# Side-chain swaps in an antibody Fv against a Penicillium TUDOR domain protein

The starting design is an antibody Fv modelled against the hypervirulence associated protein TUDOR domain-containing protein from Penicillium, possibly a single domain of it. All structures and outcomes here are computational predictions about the interface, not measurements.

Target sequence: MSDNEVTDKHGNVINYGDYVSTKIRGGTHEGRVEEVITDLQRAEEVGVKNPPKIRFENKDGKMVAHNPGTLEVDETE

Starting design: VH: QVQLLQGGAGLLKPSETLSLTCAVYGGSLRGYIWSWIRQPPGKGLEWIGEIFSSGTTKYNPSLESRISISVDTSKNQVFLRVRFVTAADTAVYFCSGWDAYNKNLYGFDIWGQGTMVTVSS VL: DIVMTQSPLSLPVTPGEPASISCRSSQSLQKSNGNNLLVWYLQKPGQAPHLLIYLASKRYSGVPGRFSGSGSGTDFTLKISRVEVEDVGVYYCMQSLQYPLTFGQGTKLEIK

Structure prediction before any mutation:
């Protein structure tokens, strides 16, 4: 098992550059993955808690971090 | 239409630092993941690395110790630096962009015109 | 690194005839969601590359319908149904599944 491999809510592997989305209160956070955070030292460096976390820039310009299991990697039509 | 205009030095001596610029017109840096790609004369393409508008970078491991990619949001520009160049760094250098907000697009959809860089012996 | 291998490397064609270019990857480019992260570019003489096909089979906006991509896993094909003079140049495949992003060595399409 890869220690750095994380999956979205449907079991899809989440990679750098993937388009991901999740529903939040009052809307949706979505964007392309900038960082997949799986270890405690890296989490502390970037200021997120309880790895694993997926960091991306939302369309409003705000950096967000979400649990992988709350995300959906967007599918082709 | 987003368009890219490249600038920077063309002729270098070994051990010098290559510095290239990529000016973005018709859009903001936020809309794209920005990359540098090079092509030695008569040869194929090599991905150098990329930068998000946030400043997050990812580099080709073969070059990682010698390169930096950065952005200047106030000037709407992307930069590449390559330290300690050798003749092996002689190539045309392209900047390119990958639409960060189009979930249906997977590829470099905009490209600069390219900058020829020659490293003498 | 994922190695991308194209064939043929040189492809002379007569205008009006079909052309076919192969790209193989050293490992599967298919994600668990079914997407194949394979991209095709054309570099016309003296120009930067431009995007033709992404996700193995999807035509980028403005690309003529005579271009089509197919394949999955490790084997991919770009087809031009009727070659036109403006199609000359070097065709590259690229994988976007993992870093570093890597390109095939190119296929030079020329008019006989």
């Amino acid at each position: 098992m890869s220690d750095n491999e994380v999956t979205d809510k449907h079991g899809n592997v989440i990679n750098y550059g993937d388009y991901v989305s999740t529903k939040i209160r009052g809307g949706t956070h979505e964007g392309r993955v900038e960082e997949v955070i799986t270890d405690l030292q890296r989490a502390e460096e970037v200021g997120v808690k309880n790895p694993p976390k997926i960091r991306f820039e939302n369309k409003d310009g705000k950096m967000v971090a979400h649990n992988p299991g709350t995300l959906e990697v967007d599918e082709t039509e | 239409q987003v368009q890219l205009l490249q600038g920077g030095a063309g002729l270098l001596k070994p051990s010098e630092t290559l510095s290239l610029t990529c000016a973005v017109y018709g859009g903001s840096l936020r809309g794209y993941i920005w990359s540098w790609i090079r092509q030695p004369p008569g040869k194929g393409l090599e991905w150098i690395g990329e930068i998000f508008s946030s400043g997050t970078t990812k580099y080709n491991p073969s070059l990682e110790s010698r390169i930096s990619i950065s952005v200047d949001t106030s000037k709407n520009q992307v930069f590449l630096r390559v330290r300690f160049v050798t003749a092996a760094d002689t190539a045309v250098y392209f900047c390119s962009g990958w639409d960060a907000y189009n979930k249906n697009l997977y590829g470099f959809d905009i490209w600069g015109q390219g900058t020829m860089v020659t490293v003498s012996s | 690194d994922i190695v991308m291998t194209q064939s043929p490397l040189s492809l002379p064609v007569t205008p009006g005839e079909p052309a076919s270019i192969s790209c193989r990857s050293s490992q599967s480019l298919q994600k668990s969601n079914g997407n194949n992260l394979l991209v095709w570019y054309l570099q016309k003489p003296g120009q930067a590359p431009h995007l033709l096909i992404y996700l193995a089979s999807k035509r980028y906006s403005g690309v003529p319908g005579r271009f089509s991509g197919s394949g999955s896993g490790t084997d991919f094909t770009l087809k031009i149904s009727r070659v036109e003079v403006e199609d000359v140049g070097v065709y590259y495949c690229m994988q976007s599944l993992q870093y570093p992003l890597t390109f095939g060595q190119g296929t030079k399409l020329e008019i006989k």

Residues are numbered sequentially along each chain. The heavy chain makes most of the contacts: R30 in CDR-H1 pairs with target E57, CDR-H2 lies against target V33 and E34, and the CDR-H3 backbone hydrogen-bonds to target R32. The light chain meets the target between N12 and D18. Each candidate is built on and compared with the working design, the best one so far.

## Light-chain K31R

K31R in CDR-L1 is predicted to strengthen binding. Arginine keeps the salt bridge to target D18 but gives up the lysine's hydrogen bond to the target V13 backbone. Elsewhere, heavy-chain E50 gains a hydrogen bond to target Y16 and heavy-chain R30 reaches target G61, so the benefit may be partly indirect. The swap enters the working design.

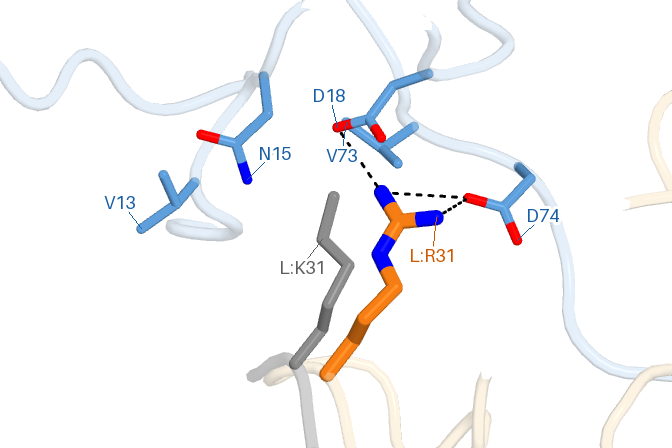
Light-chain K31R near target V13 and D18, with the old side chain gray, the new one orange and target residues blue. Only one of the repeated predictions is pictured each time, with dashes for its possible hydrogen bonds; the text counts only contacts that most of the models share.

## Heavy-chain R30E

With R30E, predicted binding weakens sharply, and the Fv has no reliable placement. The arginine lies against target E57 and G61 and hydrogen-bonds to the target K59 backbone. Glutamate cannot donate that bond and would probably be repelled by E57.

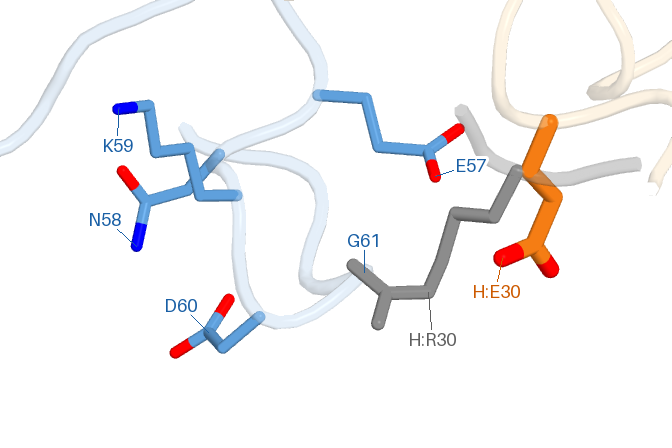
Heavy-chain R30E beside target residues E57 through G61.

## Heavy-chain K103W

A large loss of binding is predicted for K103W in CDR-H3. The lysine rests against target Y19, whereas the candidate cannot be positioned with confidence. A rigid indole may be too bulky here, and it removes a positive charge facing an acidic target.

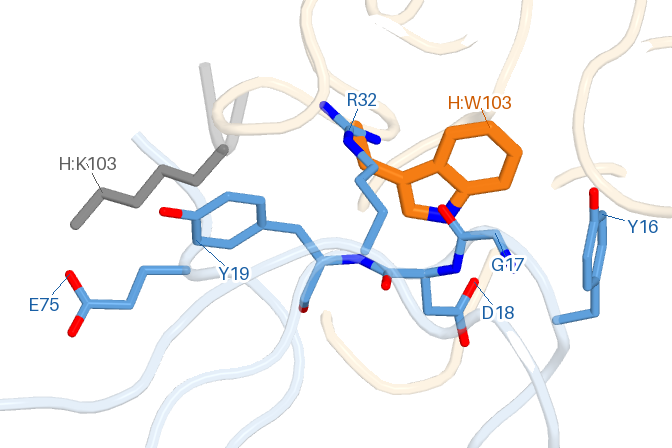
Heavy-chain K103W, laid onto the earlier pose, near target Y19 and R32.

## Heavy-chain N102T/Y106G and light-chain Y99R

Together, these swaps leave predicted binding about the same and are not kept. Heavy-chain T102 preserves the backbone hydrogen bond to target R32, and light-chain R99 lies against target Y16 as the tyrosine does. Heavy-chain G106 forfeits a hydrogen bond to the target Y19 backbone, and light-chain S32 loses its bond to target N12. A new salt bridge from heavy-chain K103 to target D74 may compensate.

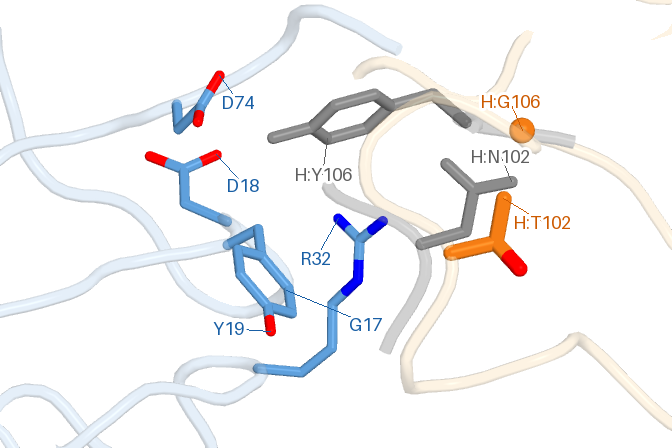
Heavy-chain Y106G and N102T near target Y19, R32 and D74.

## Heavy-chain T56H

T56H in CDR-H2 is predicted to weaken binding greatly, leaving the pose uncertain. Threonine both touches and hydrogen-bonds to target E34. The larger histidine ring probably cannot reproduce the close fit of that short hydroxyl side chain.

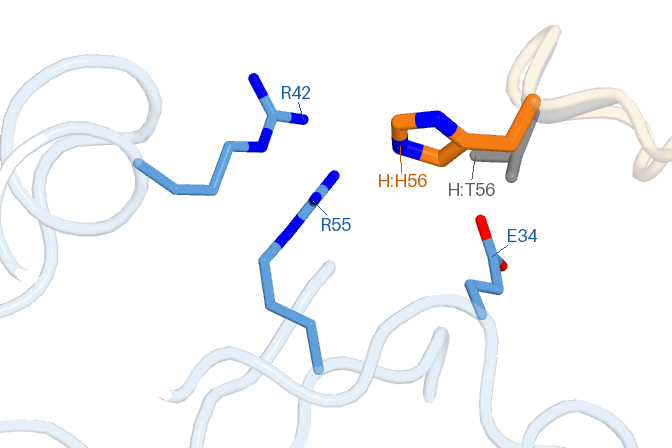
Heavy-chain T56H, laid onto the earlier pose, with target E34, R42 and R55.

## Heavy-chain E50Y/S54L and light-chain R31N

Predicted binding is much weaker for this candidate, which finds no dependable orientation. The swaps replace the groups that link heavy-chain E50 to target Y16, heavy-chain S54 to target E34, and light-chain R31 to target D18. Any of these polar losses could be responsible.

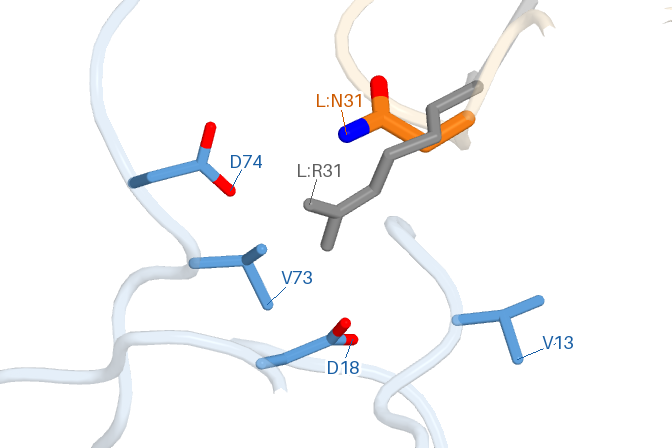
Light-chain R31N, laid onto the earlier pose, near target D18 and D74.

## Heavy-chain Y106R

Y106R in CDR-H3 is predicted to strengthen binding greatly. The tyrosine's hydrogen bond to the target Y19 backbone gives way to one with the G17 backbone and a salt bridge to E77. Heavy-chain K103 also pairs with target D74, heavy-chain Y101 meets target Y19, and light-chain N33 bonds to the target E75 backbone.

Engaging the acidic C-terminal tail apparently outweighs the like charge of nearby target R32. It also seems to offset lost contacts, including those of light-chain R31 with target D18 and light-chain S32 with target N12. The swap is carried forward.

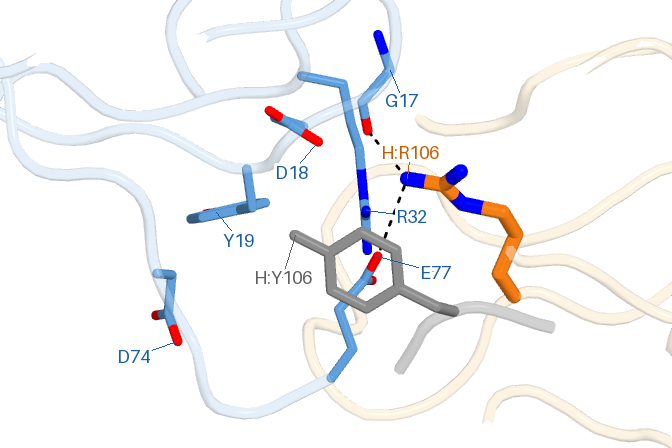
Heavy-chain Y106R among target G17, Y19, R32 and E77.

## Heavy-chain I33L/F52L/R106L

These swaps are predicted to weaken binding severely, and no trustworthy pose emerges. Heavy-chain I33 only grazes target R32, but F52 covers target Y16, R32 and E34, and R106 ties down target G17 and E77. Losing the ring or the charge is the likelier cause, though neither is isolated here.

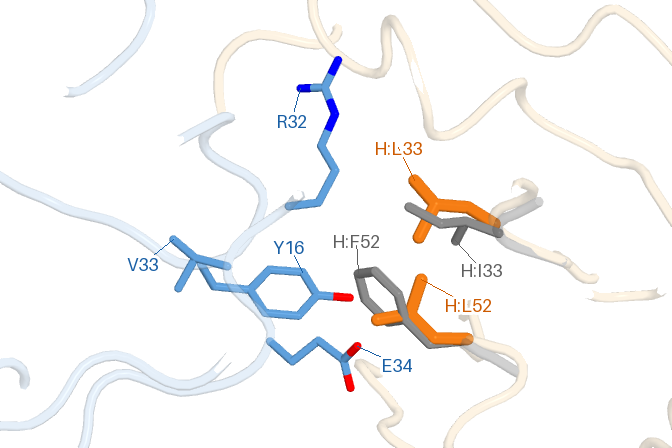
Heavy-chain F52L and I33L, laid onto the earlier pose, near target Y16, R32 and E34.

## Heavy-chain L105R

L105R makes little difference to predicted binding and is set aside. The leucine has no persistent target contact, while arginine hydrogen-bonds to the target G17 backbone. That gain may be cancelled by its closeness to the positive target R32 and by reduced packing between heavy-chain E50 and target Y16.

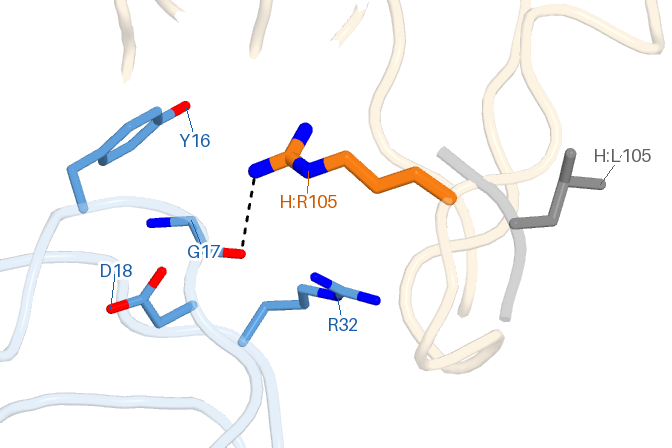
Heavy-chain L105R near target G17 and R32.

## Heavy-chain Y101R

Predicted binding falls steeply with Y101R. The tyrosine nestles among target Y19, G31, N58 and K59 and hydrogen-bonds to the backbone of E57 and N58, whereas arginine merely brushes Y19. Heavy-chain K103 gains bonds to target E30 and R32, but these apparently cannot replace a well-seated ring.

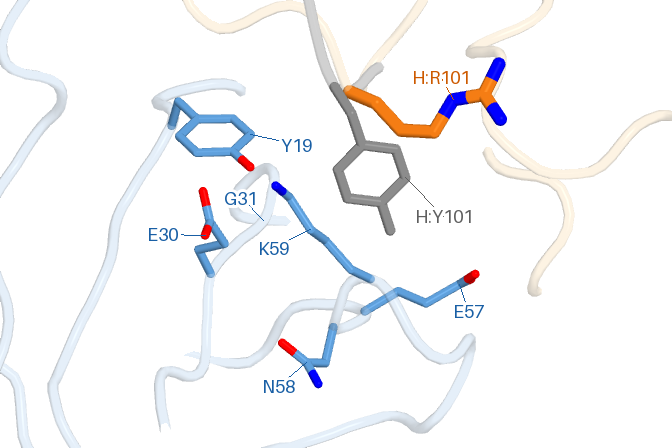
Heavy-chain Y101R with target Y19, G31, N58 and K59.

## Heavy-chain R106Q

For R106Q, the prediction is far weaker binding, with no convincing placement. Glutamine can donate hydrogen bonds, but it is shorter than arginine and cannot form the salt bridge to target E77. Polarity alone seems unable to do the arginine's job.

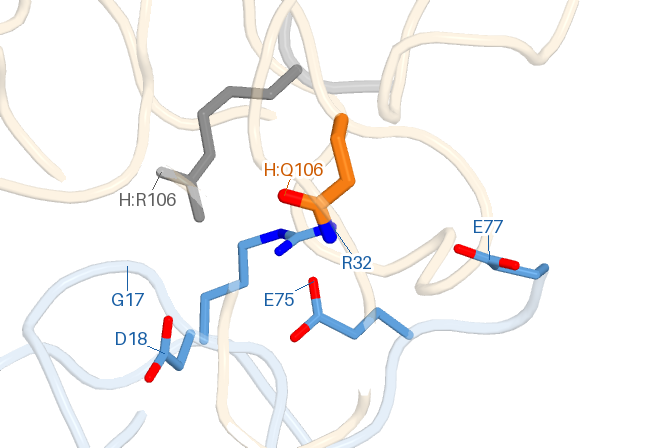
Heavy-chain R106Q near target G17, E75 and E77.

## Heavy-chain F52H/A100E and light-chain R31N

This combination is expected to weaken binding drastically and leaves the pose unresolved. Heavy-chain H52 offers a smaller, more polar ring to target Y16, R32 and E34. Heavy-chain E100 adds bulk and negative charge where the alanine backbone bonds to target R32. Light-chain N31 cannot keep the arginine's salt bridge, which now goes to target E77. The effects cannot be separated.

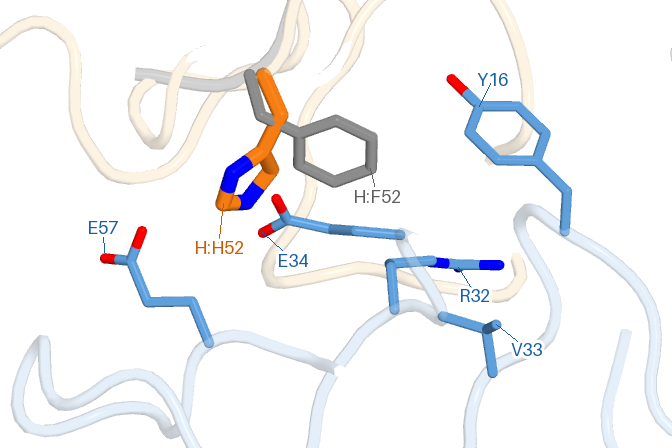
Heavy-chain F52H, laid onto the earlier pose, near target Y16, R32 and E34.

## Heavy-chain Y101R/R106K and light-chain R31S

Much weaker binding is predicted for these swaps. Heavy-chain R101 only skims target Y19 and K59, and light-chain S31 loses the link to target E77. Heavy-chain K106 stays near the positive target R32 without the arginine's bonds to G17 and E77. Since Y101R is predicted to be very costly by itself, the share of the other swaps is unclear.

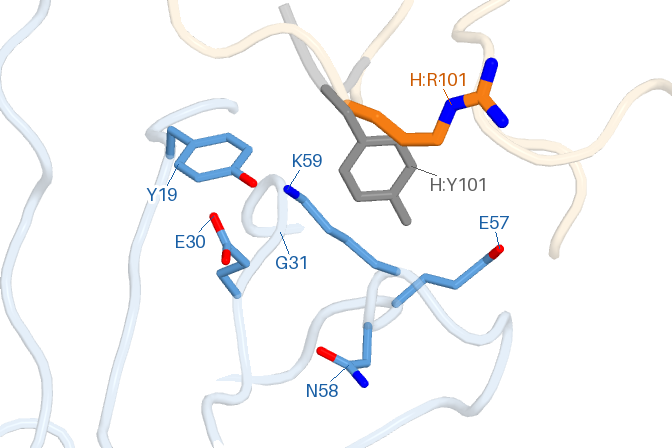
Heavy-chain Y101R in this candidate, near target Y19 and K59.

## Heavy-chain F52L

On its own, F52L is predicted to weaken binding. Leucine retains contact with target E34 but misses Y16 and R32. Heavy-chain W98 also leaves target R32, and R106 loses its bond to target G17. Gains elsewhere, such as heavy-chain S53 bonding to target E57, fall short, suggesting that the site needs the breadth of a phenyl ring.

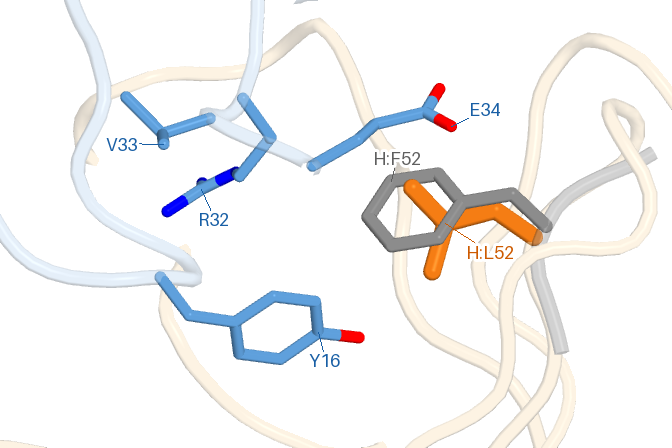
Heavy-chain F52L with target Y16, R32, V33 and E34.

## Heavy-chain D99R/N104L and light-chain Q98H

These swaps are jointly predicted to strengthen binding, and all enter the working design. Heavy-chain N104 hardly reaches target T76 and E77, whereas leucine lies along E75, T76 and E77. Heavy-chain R99 makes only a glancing contact with target R32, though it replaces a negative charge near an acidic protein. Light-chain position 98 has no lasting contact before or after.

Heavy-chain I33 and K103 gain contacts with target R32 as A100 loses one, and S53 bonds to target E57. The leucine's packing is a plausible contributor, but no swap is tested alone.

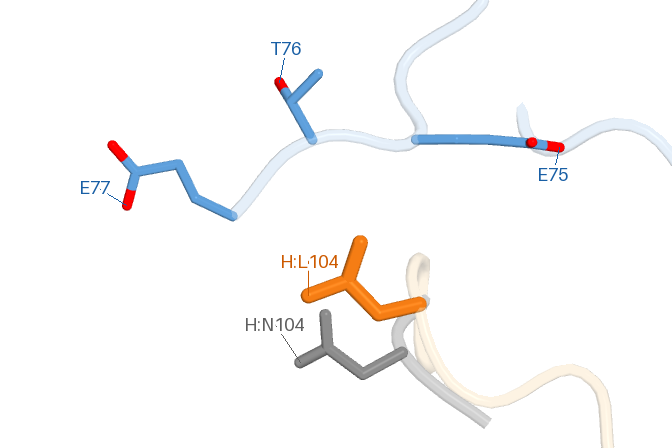
Heavy-chain N104L beside target E75, T76 and E77.

## Heavy-chain R30A/F52L/L104D

Binding is predicted to weaken greatly with these swaps, and the Fv cannot be placed reliably. Heavy-chain A30 cannot pair with target E57, L52 lacks the ring spanning target Y16 and R32, and D104 would face target E75 and E77 with a like charge. All could contribute, but only F52L has been examined singly.

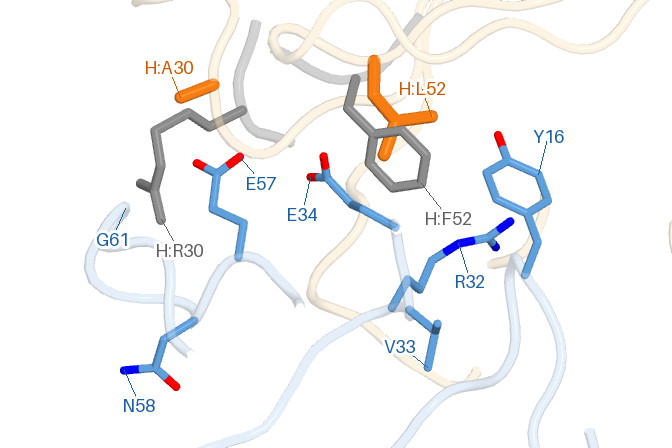
Heavy-chain F52L and R30A near target Y16, R32, E34 and E57.

## The final design

The best design overall carries heavy-chain D99R/N104L/Y106R and light-chain K31R/Q98H. It is predicted to bind far more strongly than the start, with a confidently modelled interface.

Final design: VH: QVQLLQGGAGLLKPSETLSLTCAVYGGSLRGYIWSWIRQPPGKGLEWIGEIFSSGTTKYNPSLESRISISVDTSKNQVFLRVRFVTAADTAVYFCSGWRAYNKLLRGFDIWGQGTMVTVSS VL: DIVMTQSPLSLPVTPGEPASISCRSSQSLQRSNGNNLLVWYLQKPGQAPHLLIYLASKRYSGVPGRFSGSGSGTDFTLKISRVEVEDVGVYYCMQSLHYPLTFGQGTKLEIK

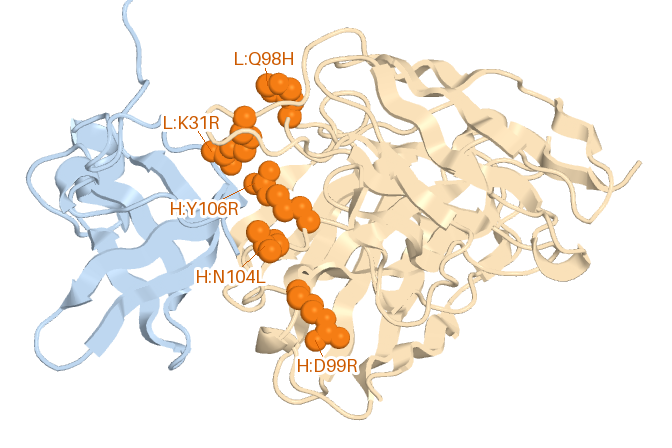
The final complex, with the target pale blue, the binder pale orange and side chains that differ from the start as orange spheres.

## What this target wants from a binder

The predictions favor arginines placed where they reach acidic groups. Heavy-chain R106 and light-chain R31 both pair with target D18 and E75 in the final model, and heavy-chain R30 pairs with target E57. Heavy-chain K103 adds a salt bridge to target D74.

They also favor aromatic rings at heavy-chain F52, across target Y16, R32 and E34, and at heavy-chain Y101, between target Y19 and K59. Small hydroxyl side chains suit target E34, with firmer evidence for heavy-chain T56 than for S54. Leucine at heavy-chain 104 fits along the target's tail, although its support comes from combined swaps.

On the heavy chain, the models argue against glutamate at 30, bulky rings at 56 or 103, leucine at 52 and glutamine at 106. Positive charge is not helpful everywhere: arginine brings no predicted gain at 105, beside target R32, and a large predicted loss at 101, where it displaces the tyrosine.